Student: What surface does this antibody Fv cover? The target is a Bacteroidota protein annotated as a nuclear pore complex subunit, possibly just one domain.

Target: MEALIIKETNDTPTITFDKENNRFEIKGKSLPENVNSFYEPVLKWLEQYFENPNPKTEFYFNLDYLNTASSKSMLSLLLILESAVTAGHKVEIIWQYLIDDEDMFDVGEEYSQIIKVPFKFESFESED

Starting Fv: VH: QVQLVQSGGGLVKPGGSLRLSCAASGFTLNKDWMSWIRQAPGKGLEWVSDIFPAFGITEYADFVKGRLTISRDNVKNSMYLHMNSLRVEDTAVYYCARGRGGDGVWGQGTLVTVSA VL: EIVMTQSPGTLSLSPGETATLSCRASQMIFSILLAWYQQRRGQAPRLLIYGAKLRTTDTPDRFRGSGSGTDFILTISRLEPEDFAVYYCQYTYNLRTTFGQGTKLEIK

Folding the sequences together gives this model.
Amino acid sequence: MEALIIKETNDTPTITFDKENNRFEIKGKSLPENVNSFYEPVLKWLEQYFENPNPKTEFYFNLDYLNTASSKSMLSLLLILESAVTAGHKVEIIWQYLIDDEDMFDVGEEYSQIIKVPFKFESFESED
Amino acid sequence: QVQLVQSGGGLVKPGGSLRLSCAASGFTLNKDWMSWIRQAPGKGLEWVSDIFPAFGITEYADFVKGRLTISRDNVKNSMYLHMNSLRVEDTAVYYCARGRGGDGVWGQGTLVTVSA
Amino acid sequence: EIVMTQSPGTLSLSPGETATLSCRASQMIFSILLAWYQQRRGQAPRLLIYGAKLRTTDTPDRFRGSGSGTDFILTISRLEPEDFAVYYCQYTYNLRTTFGQGTKLEIK
Repeated sequence: MEALIIKETNDTPTITFDKENNRFEIKGKSLPENVNSFYEPVLKWLEQYFENPNPKTEFYFNLDYLNTASSKSMLSLLLILESAVTAGHKVEIIWQYLIDDEDMFDVGEEYSQIIKVPFKFESFESED
Repeated sequence: QVQLVQSGGGLVKPGGSLRLSCAASGFTLNKDWMSWIRQAPGKGLEWVSDIFPAFGITEYADFVKGRLTISRDNVKNSMYLHMNSLRVEDTAVYYCARGRGGDGVWGQGTLVTVSA
Repeated sequence: EIVMTQSPGTLSLSPGETATLSCRASQMIFSILLAWYQQRRGQAPRLLIYGAKLRTTDTPDRFRGSGSGTDFILTISRLEPEDFAVYYCQYTYNLRTTFGQGTKLEIK
């Protein structure tokens, strides 16, 4: 399966979904002008991936910002992960956040209450 | 243990207003995805609106946008459907549900009748 | 806007028979976000199938979901008296939910 590699922009995150190397990451800021155009190929890739997934899949979320429209697409993404867990696949979410970013921690915590996928929370310190 | 209890509803004339209430126990409503779903007599299920907690995001079905609004009260662990400019077509049993209703957490339903 | 169209509107069968219920989306959808609900008379709906084909733990194995793209099928084998109810397909995408209009499965 070909990897999905999307380079970040000022308004869109880096997407690195790579089945062969078992790497699944969304990193950066999400405020695309057309949220559906940005996330639709991401969701399609995941639907195809879960037809024959790796034995264990760890999804890393390292978001600096997530706007309202993106949060709806993120919910759809996370529901795909939930369906995979219910189908018996081993999926875990690693939610990474700046230790002082209470808002991003709260976003992850609220998703973890809604989505029946195991979450692991990892804080990190800023370099400044 | 986990429960949704509804109240409000009743008979109202066209153009009138009502507020439906949905009180939660066994979980924190304002930290969860919540929905309103209705069913007219003898008809199918119809999604009305939902609210997503982290951002206070609300979505509405196209047919109700502008007349019905969803809100919540964290102190009372409750959500509401504020209904205005009601039409005869709005006659239905209104259910609140957690998420899209998939985990079986539904309120008992509240009848709203809109008639002259 | 995505419209979910179910057929038939009513299906009359006897216990022991096999029911086939159809749900068609107005455009391609993500199958993994499609669900089937059962509503027995006088009760709130309950989830049977999610991800187009995954049964809940409370759903007997005689219920089988299939399909992808725009066309989805719920098959109920060896019908039991409690299976005579109304069935809805549901699709949720970006916090918006759509139900089909329902198929009533009634005893012949």

Tutor: A helical face, with hydrophobic L75, L79, I80 and I114 bordered by charged E47, K72, E82 and K116. Every structure and binding outcome here is a model's prediction, not a measurement. Numbering is sequential along each chain, and antibody residues are marked heavy-chain or light-chain.

Student: What do heavy-chain A54S and G101R with light-chain L95F do?

Tutor: Predicted affinity is lower. The arginine forms a salt bridge with target E82 but approaches positive K116, while heavy-chain W33 and F52 lose hydrophobic contacts. No single change can be blamed yet.

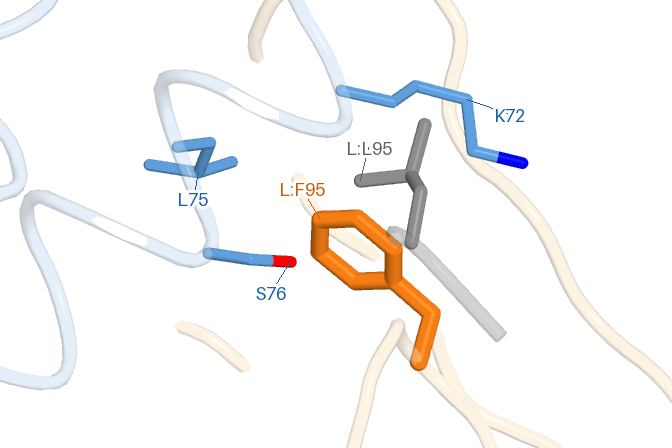
Light-chain L95F by target K72, L75 and S76, with the old side chain gray, the new orange and target residues blue. Throughout, dashed lines are the polar contacts of just the one model drawn; the description keeps to bonds found in a majority of the models.

Student: And heavy-chain P53F, A54N and E59Q?

Tutor: This mutant is predicted to be strongly deleterious. Those positions lose, respectively, contact with target I114, a backbone hydrogen bond to E110 and a salt bridge to K72, and the antibody shifts.

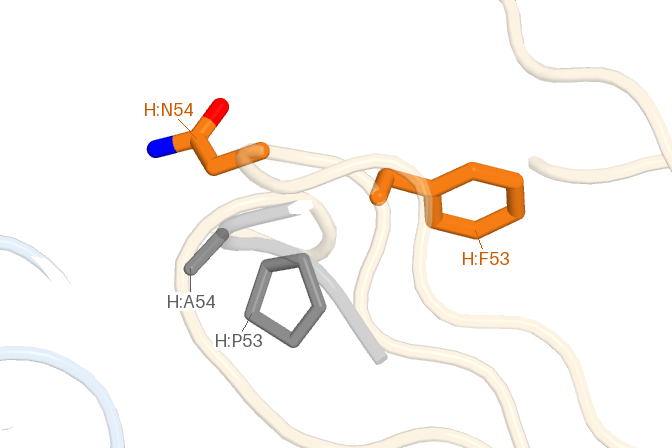
Heavy-chain P53F and A54N, with the old binder superimposed on the new pose.

Student: What about heavy-chain F52L with light-chain I32V, K53S and Y93F?

Tutor: Predicted affinity is higher, so this becomes the parent sequence for further changes. The leucine only grazes target L75 and I114, while the valine still meets I80 and S83, and the phenylalanine L43 and S76. Heavy-chain F55 gains target E110 and Y111, but the contacts offer no clear explanation.

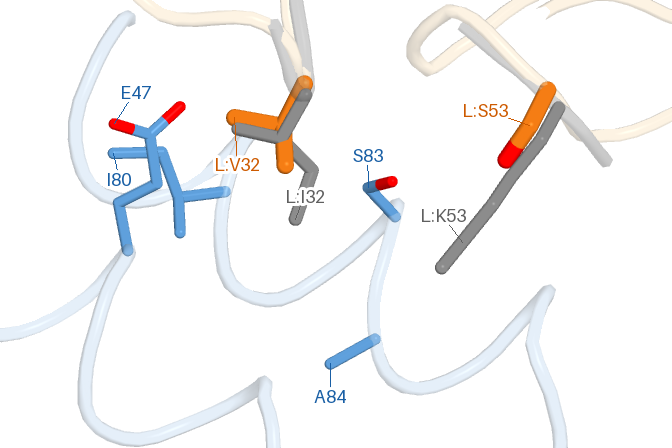
Light-chain I32V and K53S, with target E47, I80 and S83.

Student: Heavy-chain W33M and L52M with light-chain F30N and Y50A?

Tutor: Predicted affinity falls far below the parent sequence's. The pose moves, the alanine loses target T86, and the asparagine exchanges packing against L43 and K44 for hydrogen bonds around E47 and F50. These may compensate poorly for lost aromatic surface.

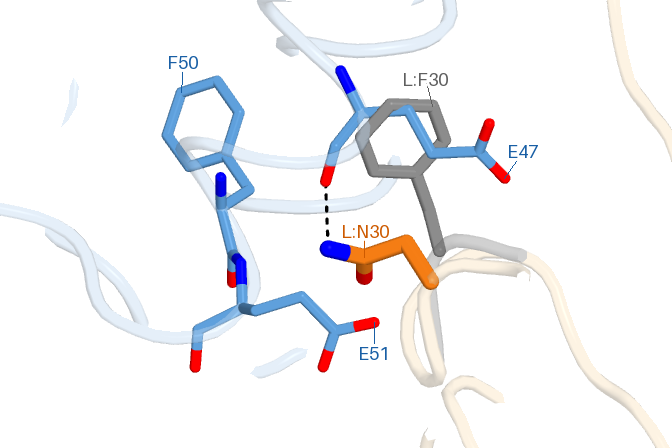
Light-chain F30N by target E47, F50 and E51, with the old binder superimposed.

Student: Heavy-chain W33L and L52F with light-chain V32I and L95F?

Tutor: Together they are predicted to be deleterious. Both phenylalanines reach target L75 and L79, but the antibody shifts, separating heavy-chain I57 from target T68 and costing heavy-chain E59 its packing against target K72.

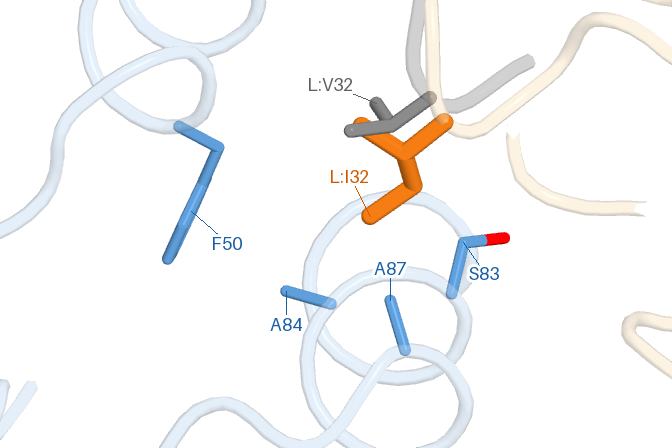
Light-chain V32I by target S83 and A84, with the old binder superimposed.

Student: What does heavy-chain G101R do alone?

Tutor: It lowers predicted affinity. Glycine makes no lasting contact, whereas arginine sits near target K116 without bridging to E82, suggesting uncompensated repulsion.

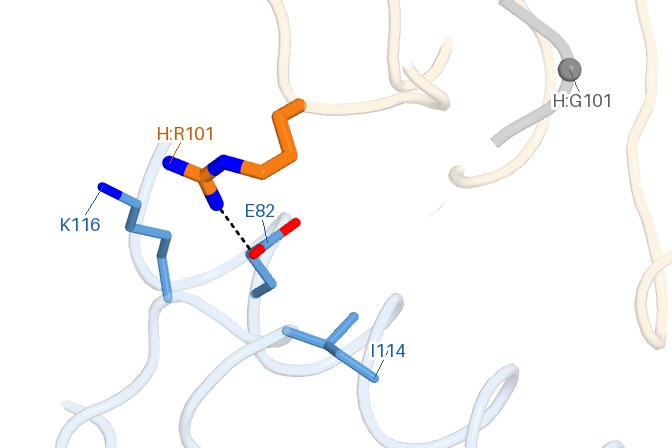
Heavy-chain G101R by target E82, I114 and K116, with the old binder superimposed.

Student: And light-chain L95F alone?

Tutor: Predicted affinity is much lower. The ring keeps target K72 and adds L75, but light-chain N94 loses its backbone hydrogen bond to target S76, and heavy-chain I57 leaves target T68. The extra bulk may displace its neighbours.

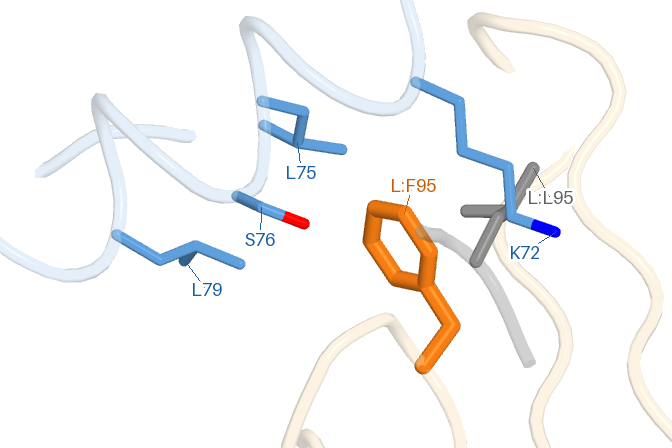
Light-chain L95F among target K72, L75, S76 and L79.

Student: How about light-chain S31K?

Tutor: It is predicted to be neutral and is not kept. This position bonds to target E47 through its backbone, which either residue can supply.

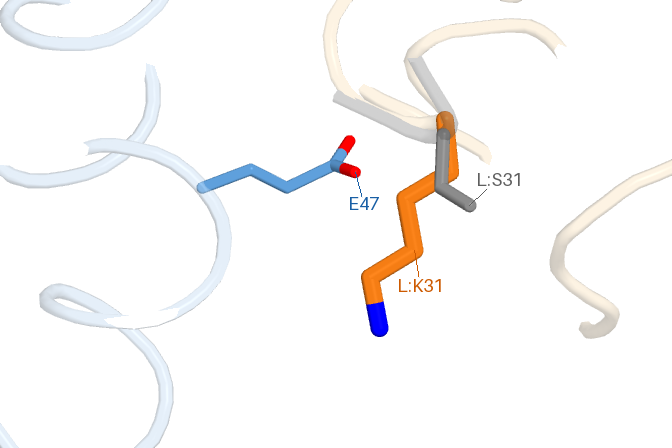
Light-chain S31K beside target E47.

Student: Heavy-chain F55Y with light-chain F30N, V32M and N94S?

Tutor: The mutant is predicted to be strongly deleterious. In the parent sequence, light-chain N94 hydrogen-bonds to target N36, S73 and S76, and the other three provide packing. The mutant cannot be placed reliably, so its contacts are unknown.

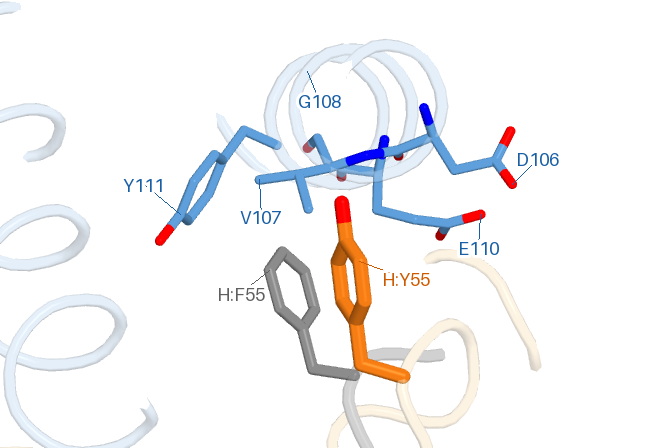
Heavy-chain F55Y overlaid on the earlier pose, near target V107, E110 and Y111.

Student: Heavy-chain R100A and G101R with light-chain L33F?

Tutor: These are predicted to be beneficial, and all enter the parent sequence. The alanine gives up target L79, but the new arginine covers it, pairs with E82 and bonds to the I114 backbone, though still near K116. The phenylalanine extends contact from target L79 to S76 and I80. Since heavy-chain G101R fares worse alone, its companions probably accommodate or outweigh it.

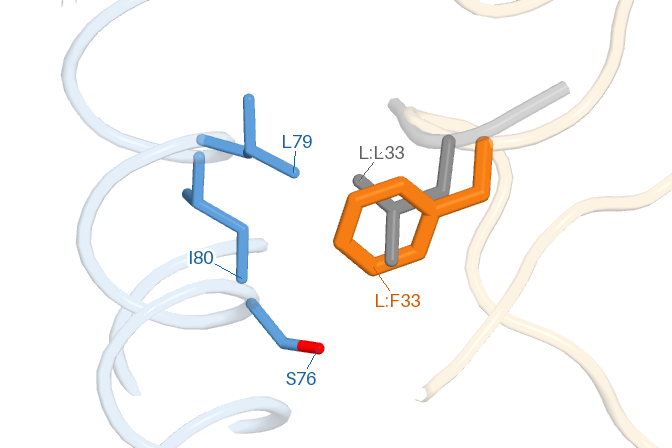
Light-chain L33F against target S76, L79 and I80.

Student: Heavy-chain A54T and D103S with light-chain N94S?

Tutor: Predicted affinity drops. The threonine loses target I114, removing the aspartate breaks a salt bridge to K116, and the light-chain serine, perhaps too short, misses asparagine's hydrogen bonds to target N36 and S76.

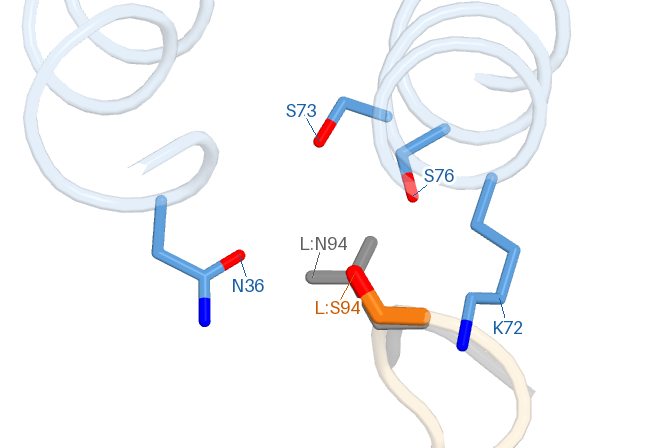
Light-chain N94S near target N36, K72, S73 and S76.

Student: Light-chain F30I, S31K and L95Y?

Tutor: Predicted affinity is about the same, so the parent sequence stays. The lysine pairs with target E51 and the tyrosine hydrogen-bonds to S76. However, the isoleucine loses target K44 and E47, and light-chain N94 loses a bond to target S76. Gains and losses may cancel.

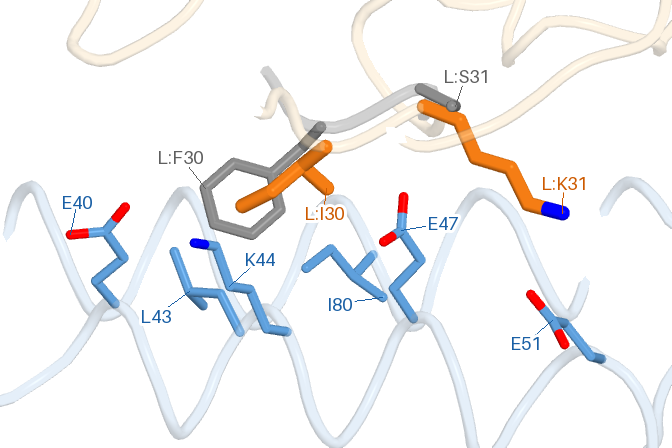
Light-chain F30I and S31K near target L43, K44, E47 and E51.

Student: What about heavy-chain W33V?

Tutor: It is predicted to be beneficial and joins the parent sequence. Tryptophan rests against target L79, whereas valine merely brushes L75. Heavy-chain I57 regains target T68 and light-chain N94 regains target K72, so less bulk may let the loops settle.

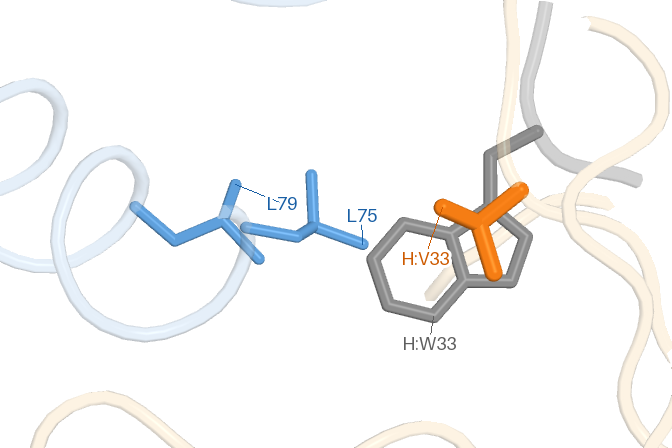
Heavy-chain W33V near target L75 and L79.

Student: Heavy-chain D32S and R101H with light-chain F93G?

Tutor: Predicted affinity is far lower. Histidine keeps target L79 but loses the E82 salt bridge and the bond to the I114 backbone. Glycine abandons target L43 and S76, while serine forfeits only a faint contact with I114.

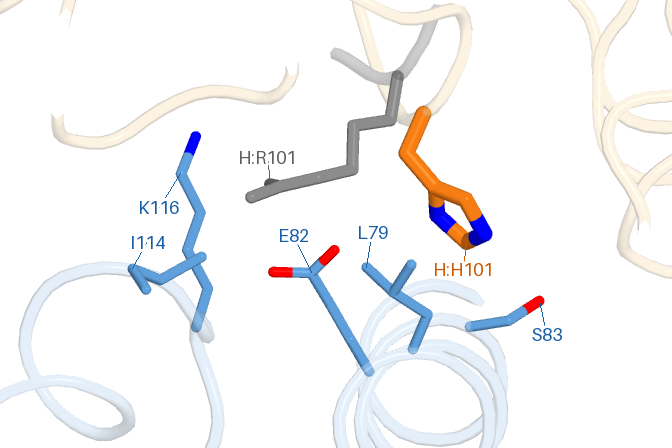
Heavy-chain R101H near target L79, E82, I114 and K116.

Student: Heavy-chain L52Q and R101I with light-chain F30N and F33Y?

Tutor: This combination is predicted to be strongly deleterious. It removes the partner of target E82 and adds polarity at positions facing L75, L43 and I80. That may explain it, but there is no dependable pose to check.

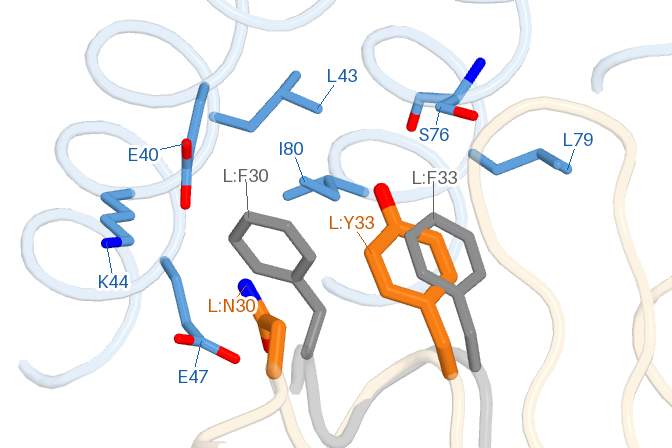
Light-chain F33Y and F30N overlaid on the earlier pose, near target L43, L79 and I80.

Student: Which design comes out best?

Tutor: The one carrying heavy-chain W33V, F52L, R100A and G101R with light-chain I32V, L33F, K53S and Y93F. Its interface is confidently modelled, and its predicted affinity is far higher than the starting design's.

Final Fv: VH: QVQLVQSGGGLVKPGGSLRLSCAASGFTLNKDVMSWIRQAPGKGLEWVSDILPAFGITEYADFVKGRLTISRDNVKNSMYLHMNSLRVEDTAVYYCARGARGDGVWGQGTLVTVSA VL: EIVMTQSPGTLSLSPGETATLSCRASQMIFSVFLAWYQQRRGQAPRLLIYGASLRTTDTPDRFRGSGSGTDFILTISRLEPEDFAVYYCQYTFNLRTTFGQGTKLEIK

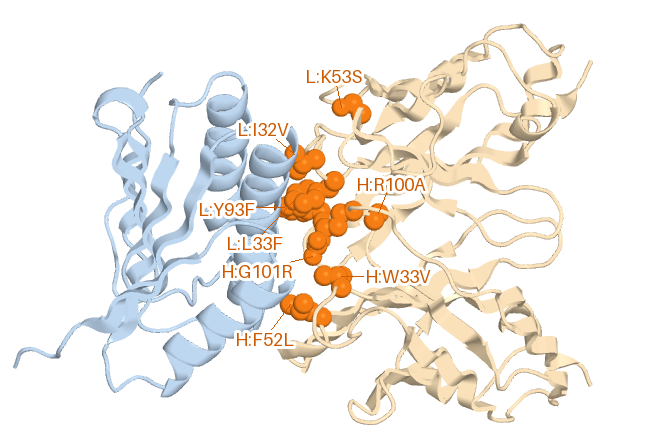
The final complex, with the target pale blue, the binder pale orange and changed side chains as orange spheres.

Student: So what does this target want from a binder?

Tutor: The predictions favor hydrophobic side chains across the helices: light-chain F30 and F93 over target L43, light-chain V32 and F33 over target I80, and heavy-chain L52 and F55 over target L75 and Y111. Around them, they favor matched polar partners: heavy-chain E59 for target K72, heavy-chain D103 for target K116, and light-chain N94 for target N36 and S76. Heavy-chain R101 suits target E82 when accompanied by heavy-chain A100 and light-chain F33. Most of these preferences are inferred from grouped changes.

Single changes favor valine over tryptophan at heavy-chain 33, and argue against phenylalanine at light-chain 95 or an unpaired positive charge near target K116. Every mutant with light-chain N30 or S94 also fares worse, although neither appears alone.